A protein surface built mostly of helices poses an awkward chemical problem. Much of its backbone is already hydrogen-bonded to itself, so a binder has to work largely with side chains, covering the greasy ones without stranding the charged ones away from water. The target here, a DUF2267 domain-containing protein from the Parcubacteria group, presents such a surface.

Target sequence: MDKELIRKALGANIVEELGLGILPEEQKINMLAAVTELIGVRLMARVHEALPEGDREAFVKSVEGGSPETLFPWLKERGVDFDQLLLEEIAKAKEDLKKRAQAVK

The binder is a 123-residue nanobody that, at the outset, cannot be placed on the target with any confidence.

Starting sequence: QVQLVESGGGLVQAGGSLRLSCAASGRTGFNYIMGWFRQAPGKERESVAAINLFLGAEHYADSVKGRFTISRDNSKNTVYLQMNSLKPEDTAVYYCAARRLRGGLFSGSIDYWGQGTQVTVSS

Co-folded model of the target and the binder:
Amino acid sequence: MDKELIRKALGANIVEELGLGILPEEQKINMLAAVTELIGVRLMARVHEALPEGDREAFVKSVEGGSPETLFPWLKERGVDFDQLLLEEIAKAKEDLKKRAQAVK
Amino acid sequence: QVQLVESGGGLVQAGGSLRLSCAASGRTGFNYIMGWFRQAPGKERESVAAINLFLGAEHYADSVKGRFTISRDNSKNTVYLQMNSLKPEDTAVYYCAARRLRGGLFSGSIDYWGQGTQVTVSS
Repeated sequence: MDKELIRKALGANIVEELGLGILPEEQKINMLAAVTELIGVRLMARVHEALPEGDREAFVKSVEGGSPETLFPWLKERGVDFDQLLLEEIAKAKEDLKKRAQAVK
Repeated sequence: QVQLVESGGGLVQAGGSLRLSCAASGRTGFNYIMGWFRQAPGKERESVAAINLFLGAEHYADSVKGRFTISRDNSKNTVYLQMNSLKPEDTAVYYCAARRLRGGLFSGSIDYWGQGTQVTVSS
């Protein structure tokens, strides 16, 4: 997984898109951490669904005890387009946050 | 259940460096966000840095950006905070913290806290 892709997609760009630039710094950090938490959980579910049924148990075990450096090559070998799923989940999380920000008004 | 133990604190002169370690016991696979908080005397505890262990996304307070780096040792259940160019304003008790990923947008409560390690930066 490309850390620069994640940093670019989730960094100051999402803060600006949601109009959160006026928040105190601690609130921005907490919001960004929450967004990446949501993306991570949704992405784990999407990867599980995209894997062949026979690989799903191994995936769950790898998430619980493995490392990113071993998991992501393993996914690529099994035909999971992780980058595409990640980009989709980032877009969904941004849209969800926009809806919640509008509702607070 | 997870227990967090910090180490690596101490006394250092301004401009110096320290590396804090947080050793975790129990299951800490990819399904956690881990991070560091700090509390100076008379101040509220504040977030310093965090890492999402699944995505590898790192987040930093503006006051430490460019000086502090959070990381994880994949062969150990340990998270690090490398602190460079330390200032007297960085003096605080530093706490390791972890929370399980839950999928809620505003579910930010911390599940586990360490006992803290003192960092003192002399001028």

All structures and binding effects here are predicted rather than measured, and they could be mistaken. Each mutant is compared with the parent sequence, the best design so far. Residues are numbered sequentially along each chain, not by an antibody scheme.

## Mutant 1: L101M

Is this binder improved by L101M, in its CDR3 loop?

Result: It appears so, with a large predicted gain.

The nanobody now has a credible pose, with M101 lying against target E37, G40 and M44. Methionine is unbranched and more flexible than leucine, which may let it settle over the space a glycine leaves on a helix. L101M is carried forward.

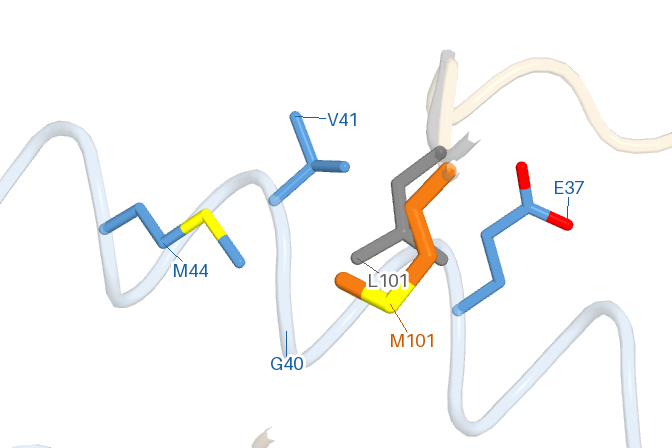
L101M beside target E37, G40, V41 and M44, with the old side chain gray, the new one orange and target residues blue. In every panel, a dashed line is a polar contact in that particular model; a bond that most other predictions lack is treated as absent in the text.

## Mutant 2: R102E

Relative to the parent sequence, would R102E in CDR3 be expected to raise or lower binding?

Result: Lower it, most likely.

Either residue hydrogen-bonds to target E37 through its backbone, but glutamate brings a negative charge near that acid, and repulsion may unsettle the loop. Binder G103 loses its bond to E37, while binder G29 and N74 let go of target E64 and P68, respectively. R102 stays.

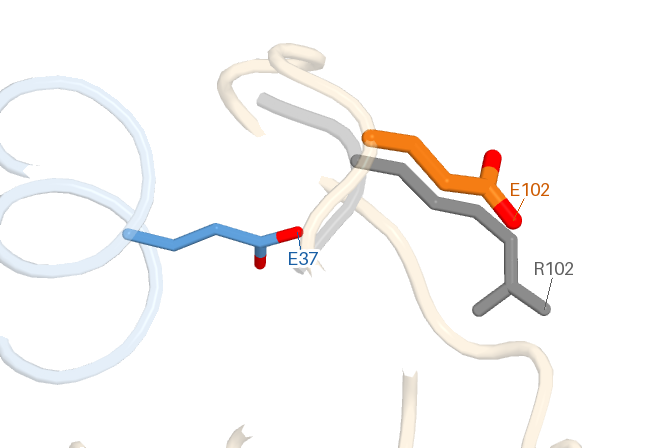
R102E beside target E37.

## Mutant 3: G29D and G103T

Would G29D in CDR1 and G103T in CDR3 help or hurt the interaction?

Result: Hurt, and badly, by the prediction.

In the parent sequence, the backbone of G29 bonds to that of target E64, and the backbone of G103 bonds to target E37. The mutant has no reliable pose. Glycine permits close approaches and unusual backbone angles, which either site may need, but the two effects cannot be separated. Both glycines stay.

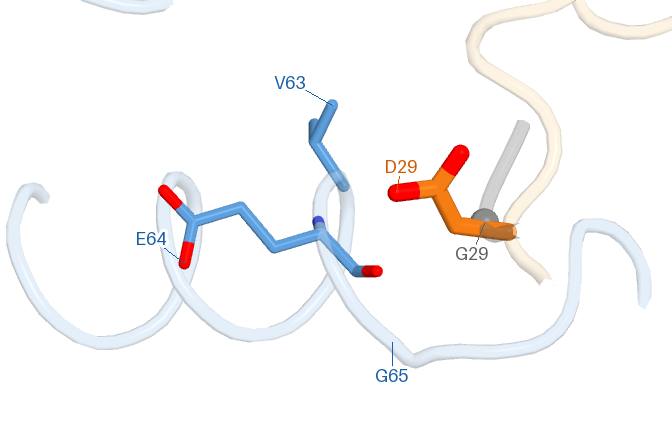
G29D beside target V63, E64 and G65.

## Mutant 4: F54I and L105E

Is the binder improved by F54I in CDR2 with L105E in CDR3?

Result: It appears not; predicted binding worsens.

F54 covers target G40, L43, M44 and F82, whereas the smaller isoleucine reaches only G40 and M44. L105 rests against target L38 and R100, but glutamate merely grazes R100. Binder L55 gains target L86, and binder M101 loses target M44. A net loss of hydrophobic packing is the likely cost, and neither mutation is kept.

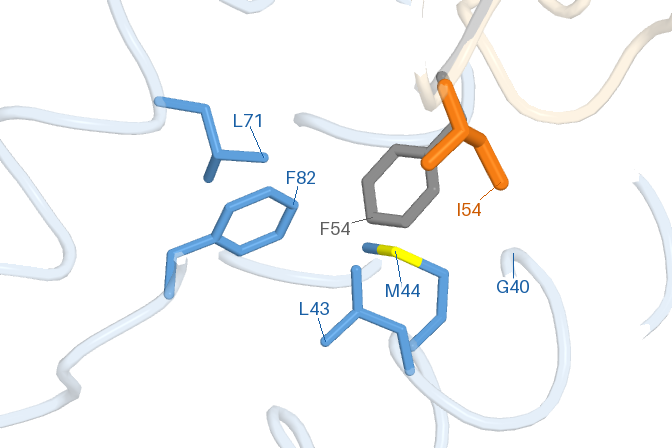
F54I beside target G40, L43, M44, L71 and F82.

## Mutant 5: L55R and L105N

Would L55R in CDR2 and L105N be expected to raise or lower binding relative to the parent sequence?

Result: Lower it, most likely, and by a lot.

L55 sits against target T36, I39 and G40, and L105 against target L38 and R100. With both leucines made polar, no convincing pose remains. Burying arginine's charge on a largely nonpolar patch is a plausible cause, though it is not tested alone. Both leucines stay.

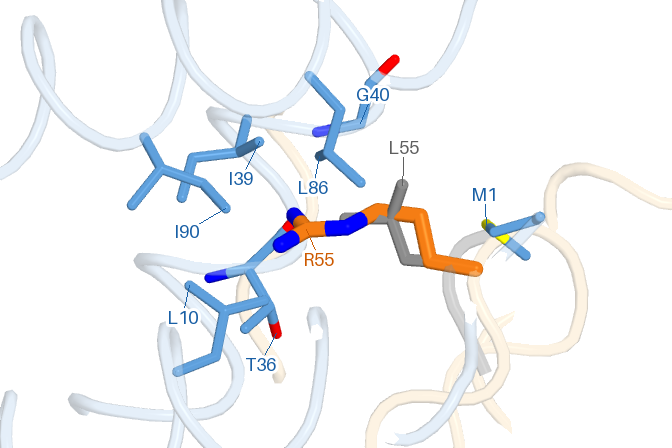
L55R laid onto the parent's pose, beside target M1, L10, T36, I39, G40, L86 and I90.

## Mutant 6: F30V and N31V

Would F30V and N31V, both in CDR1, help or hurt the interaction?

Result: Hurt, with a large predicted loss.

F30 spreads across target S62, V63, G66, S67, P68 and L71, and shares a backbone hydrogen bond with V63. N31 touches target M44 and V63. The mutant docks differently, with V30 against target F82 and V31 lacking a stable partner. The short, branched valines seem unable to hold the original arrangement, and both are dropped.

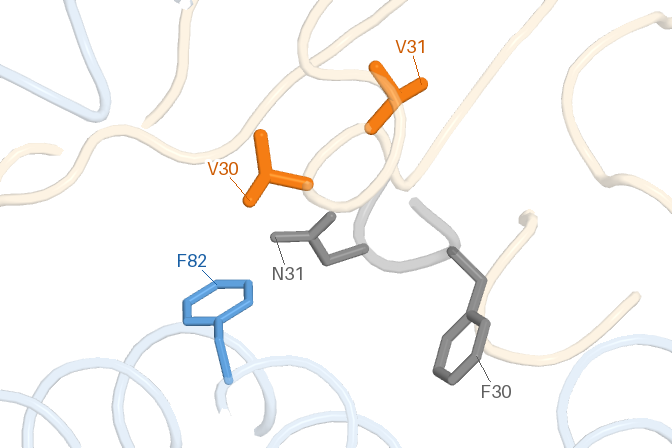
F30V and N31V with target F82, the old binder laid onto the new pose.

## Mutant 7: F30I and L55M

Is the binder improved by F30I with L55M?

Result: It appears not; predicted binding hardly changes.

I30 touches less than phenylalanine does, but keeps target V63 and P68 and the backbone bond to V63. M55 retains target T36 and I39, trading G40 for L86 and I90. Elsewhere, binder R27 and F54 gain packing while binder G29 and N74 lose hydrogen bonds. Gains and losses may cancel, and the parent sequence stands.

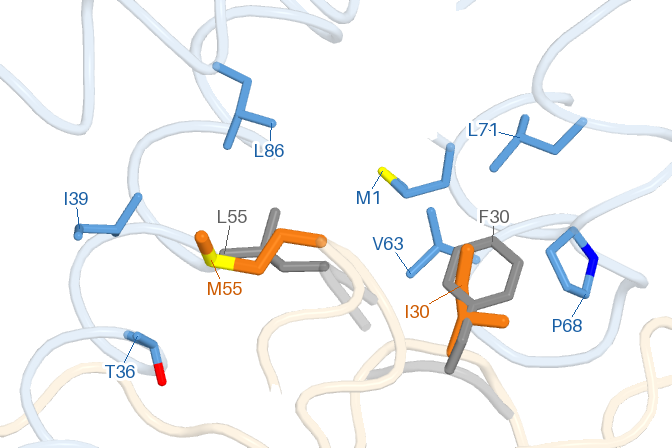
L55M and F30I beside target M1, T36, I39, V63, P68, L71 and L86.

## Mutant 8: A50F

Relative to the parent sequence, would A50F in CDR2 be expected to raise or lower binding?

Result: Raise it, most likely.

Alanine scarcely reaches target I29, while phenylalanine rests against it. The ring probably fills a gap and shields that hydrophobic side chain from water, outweighing a lost hydrogen bond between binder N74 and target E69. A50F is carried forward.

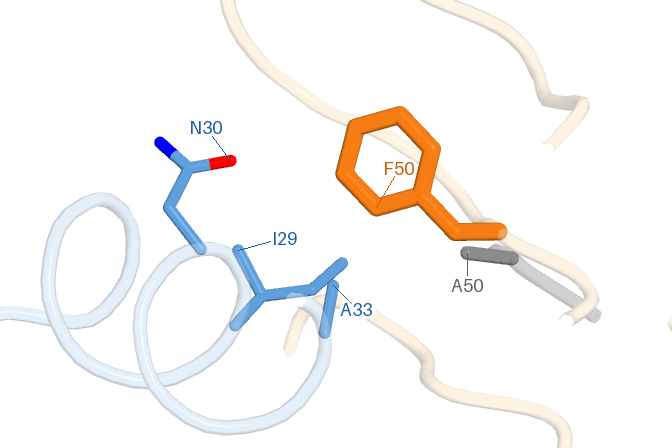
A50F beside target I29, N30 and A33.

## Mutant 9: L105P

Would L105P help or hurt the interaction with the target?

Result: Neither, really, according to the prediction.

In the current parent sequence, L105 touches target V35, L38, L97 and R100. Proline makes no lasting contact, although neighboring binder F106 picks up target A34. That may compensate, or the leucine may contribute less than its contacts suggest. L105 stays.

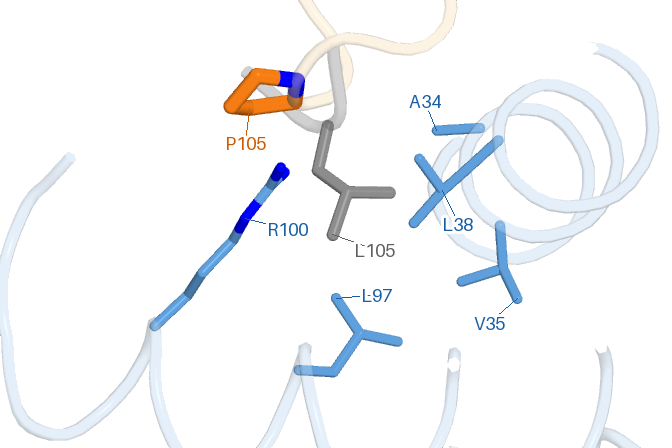
L105P beside target A34, V35, L38, L97 and R100.

## Mutant 10: M101V

Is the binder improved by M101V?

Result: It appears not; predicted binding worsens sharply.

M101 lies along target E37, G40, V41 and M44, while valine reaches only E37. Binder N31 and L105 also lose packing, and binder N52 loses its hydrogen bond to the backbone of target T36. Since leucine also fares poorly here, a long, unbranched chain seems to matter more than greasiness alone. M101 stays.

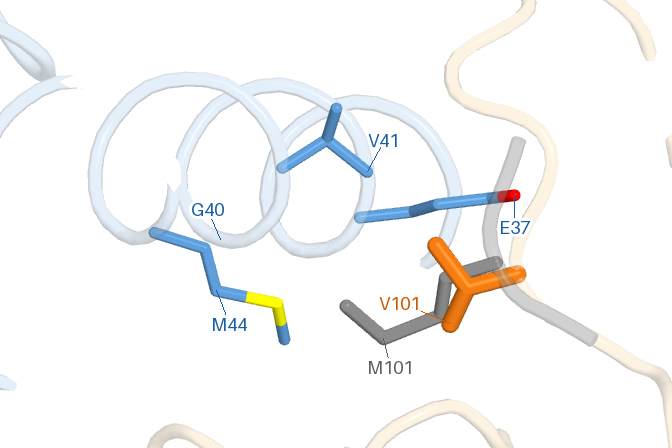
M101V beside target E37, G40, V41 and M44.

## Mutant 11: I33H

Would I33H in CDR1 be expected to raise or lower binding relative to the parent sequence?

Result: Lower it, most likely.

Isoleucine touches target E37, and histidine adds target A33 and T36. However, binder N52 and L55 lose their hold on T36, and binder G103 loses its bond to E37. Although binder N74 regains target E69, the rigid ring seems to displace better interactions than it supplies. I33H is dropped.

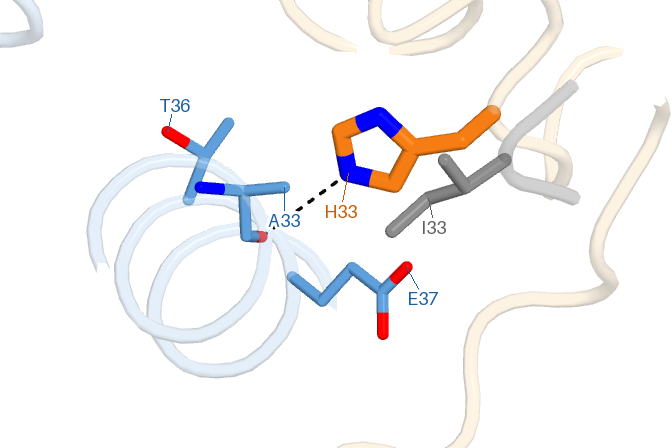
I33H beside target A33, T36 and E37.

## Mutant 12: F54Y

Would F54Y help or hurt the interaction?

Result: Hurt, and the predicted loss is large.

Tyrosine keeps target G40, L43 and M44 but loses F82. Farther off, binder S47 loses its hydrogen bonding to target E26, and binder F50 leaves target I29. The added hydroxyl may find neither room nor a partner in this nonpolar patch, shifting the nanobody. F54 stays.

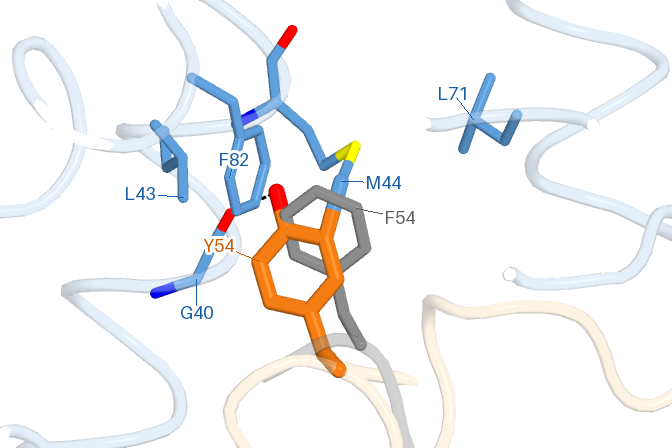
F54Y beside target G40, L43, M44, L71 and F82.

## Mutant 13: F30M and M34S

Is the binder improved by F30M and M34S, both in CDR1?

Result: It appears so; predicted binding strengthens.

M30 keeps the backbone bond to target V63 and packing with V63, S67, P68 and L71, giving up S62 and G66. Binder position 34 has no persistent target contact before or after. Binder F50 gains target A33, while L55 and M101 shed some packing. These contacts do not readily explain the gain, and neither mutation can claim it alone. Both are carried forward.

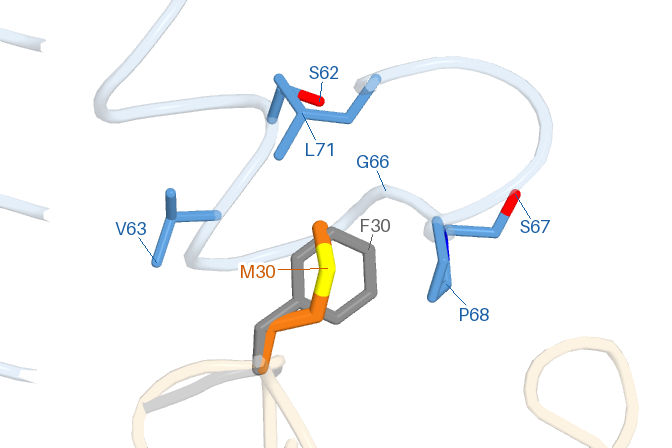
F30M beside target S62, V63, G66, S67, P68 and L71.

## Mutant 14: I33R

Relative to the parent sequence, would I33R be expected to raise or lower binding?

Result: Raise it, most likely.

Isoleucine only leans on target E37. Arginine forms a salt bridge with it and also rests against target A33. Binder R99 gains packing with E37 too, though M101 loses target M44. Unlike histidine, arginine is flexible and reliably positive, which probably explains their different outcomes beside this acid. I33R is carried forward.

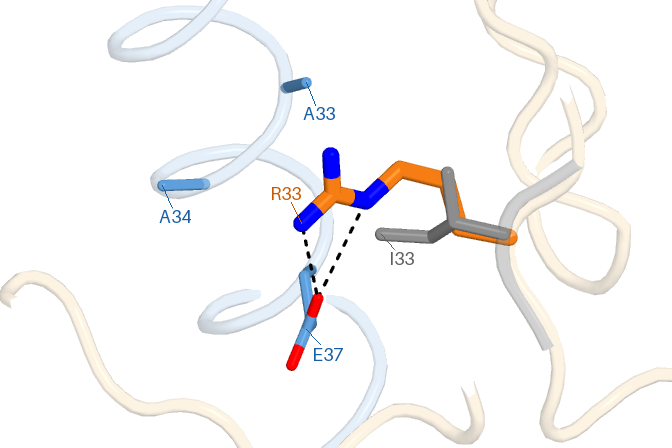
I33R beside target A33, A34 and E37.

## Mutant 15: F54K and G103L

Would F54K with G103L help or hurt the interaction?

Result: Hurt, severely, in the prediction.

F54 nestles among target G40, L43, M44, F72 and F82, and the G103 backbone bonds to target E37. The mutant cannot be placed with confidence. Lysine would put a charge in an oily patch, and leucine may crowd CDR3; either could be responsible. Neither is kept.

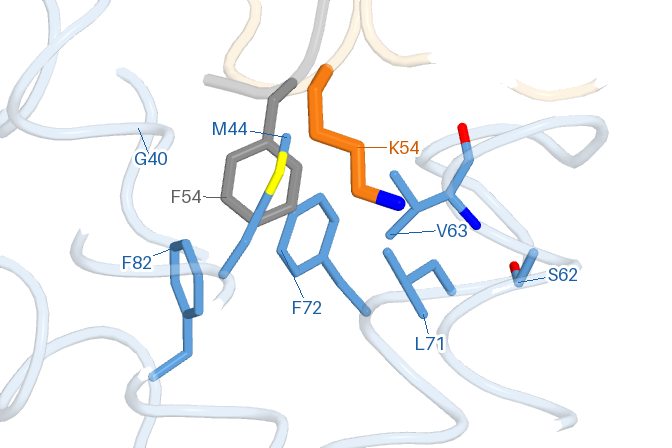
F54K laid onto the parent's pose, beside target G40, M44, S62, V63, L71, F72 and F82.

## Mutant 16: R33I and L105I

Is the binder improved by R33I with L105I?

Result: It appears not; predicted binding weakens.

Returning to I33 removes its position's salt bridge to target E37, along with binder R99's packing there. At binder position 105, isoleucine keeps target L38 and trades A34 and V35 for L97. Given the benefit of I33R alone, its reversal is the likelier cause. The parent sequence stands.

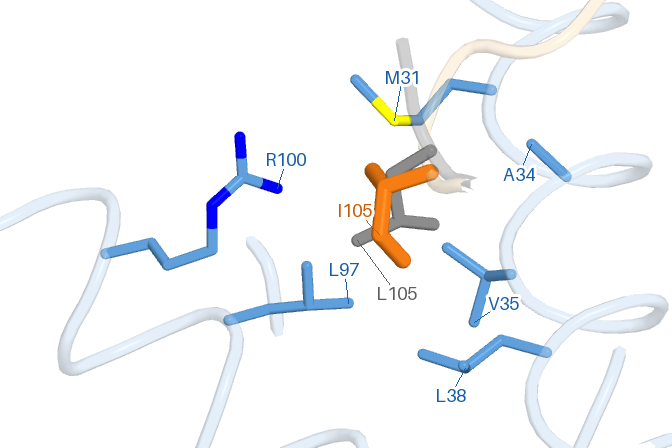
L105I beside target M31, A34, V35, L38, L97 and R100.

## Mutant 17: R102N

Would R102N be expected to raise or lower binding relative to the parent sequence?

Result: Neither; it would likely leave binding unchanged.

Asparagine keeps the backbone bond to target E37. Binder R99 loses its packing on E37, while binder K65 no longer sits near the like charge of target K28. Taken with R102E, this suggests that position 102 can do without a positive charge but dislikes a negative one. R102 stays.

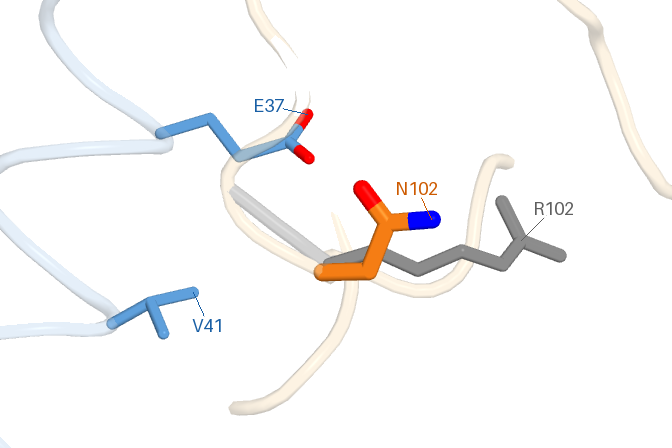
R102N beside target E37 and V41.

## Mutant 18: L55F and F106W

Would L55F in CDR2 and F106W in CDR3 help or hurt the interaction?

Result: Hurt, the prediction says.

L55 now touches target I6, G40 and F82. Phenylalanine gives up I6 and adds L10, T36, I39 and L86. F106 only brushes target R100, and tryptophan finds no stable contact. Among other shifts, binder M30 takes over target F72 from binder F54, and binder D62 nears the like-charged target E25. Extra bulk may disturb the fit, though neither mutation is isolated. Both are dropped.

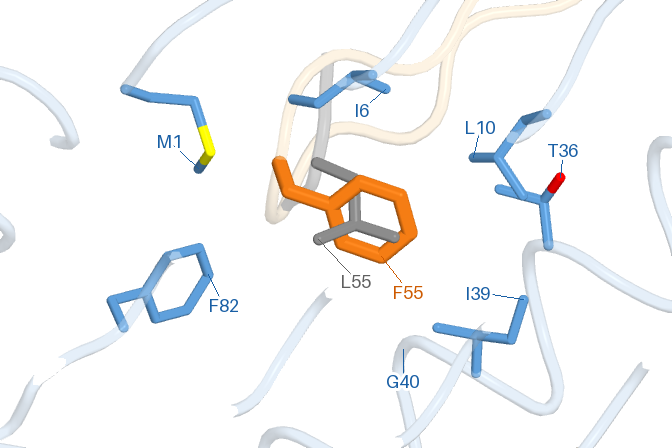
L55F beside target M1, I6, L10, T36, I39, G40 and F82.

## What this target wants

The best design overall is mutant 14, carrying F30M, I33R, M34S, A50F and L101M. It is predicted to bind far better than the start, with a confidently modelled interface.

Final sequence: QVQLVESGGGLVQAGGSLRLSCAASGRTGMNYRSGWFRQAPGKERESVAFINLFLGAEHYADSVKGRFTISRDNSKNTVYLQMNSLKPEDTAVYYCAARRMRGGLFSGSIDYWGQGTQVTVSS

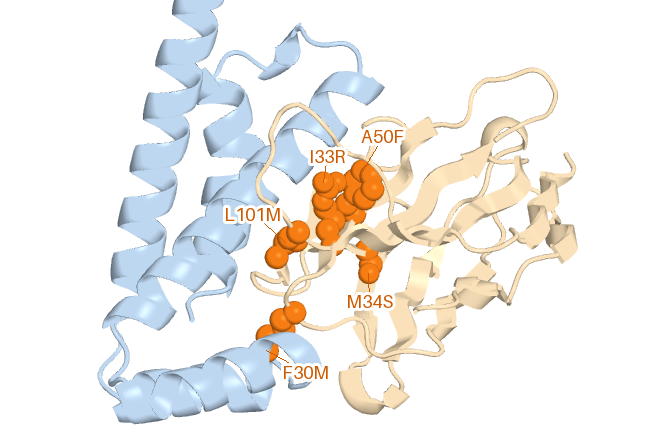
The final complex, with the target pale blue, the binder pale orange and side chains that differ from the start as orange spheres.

The predictions favor a binder organized around target E37. Binder R33 and R99 form salt bridges with it, the backbones of R102 and G103 hydrogen-bond to it, and M101 lies against it. At position 101, flexible methionine is strongly preferred over leucine or valine.

Around that center, they favor well-fitted hydrophobic side chains: phenylalanine at binder position 54 for target L43, M44, F72 and F82, another at 50 for target I29, and a nonpolar residue such as methionine at 30 for the target surface from V63 to L71. Leucine or methionine suits position 55. The binder's framework adds polar contacts through S47, D62 and S63, though no mutant tests them.

Binder positions 102 and 105 look more forgiving, accepting asparagine and proline, respectively. The predictions argue against an acid at 102, histidine at 33 and even an added hydroxyl at 54. On the weaker evidence of paired mutations, they also discourage replacing G29 or G103, putting valines at 30 and 31, or bringing charge or extra bulk to 55.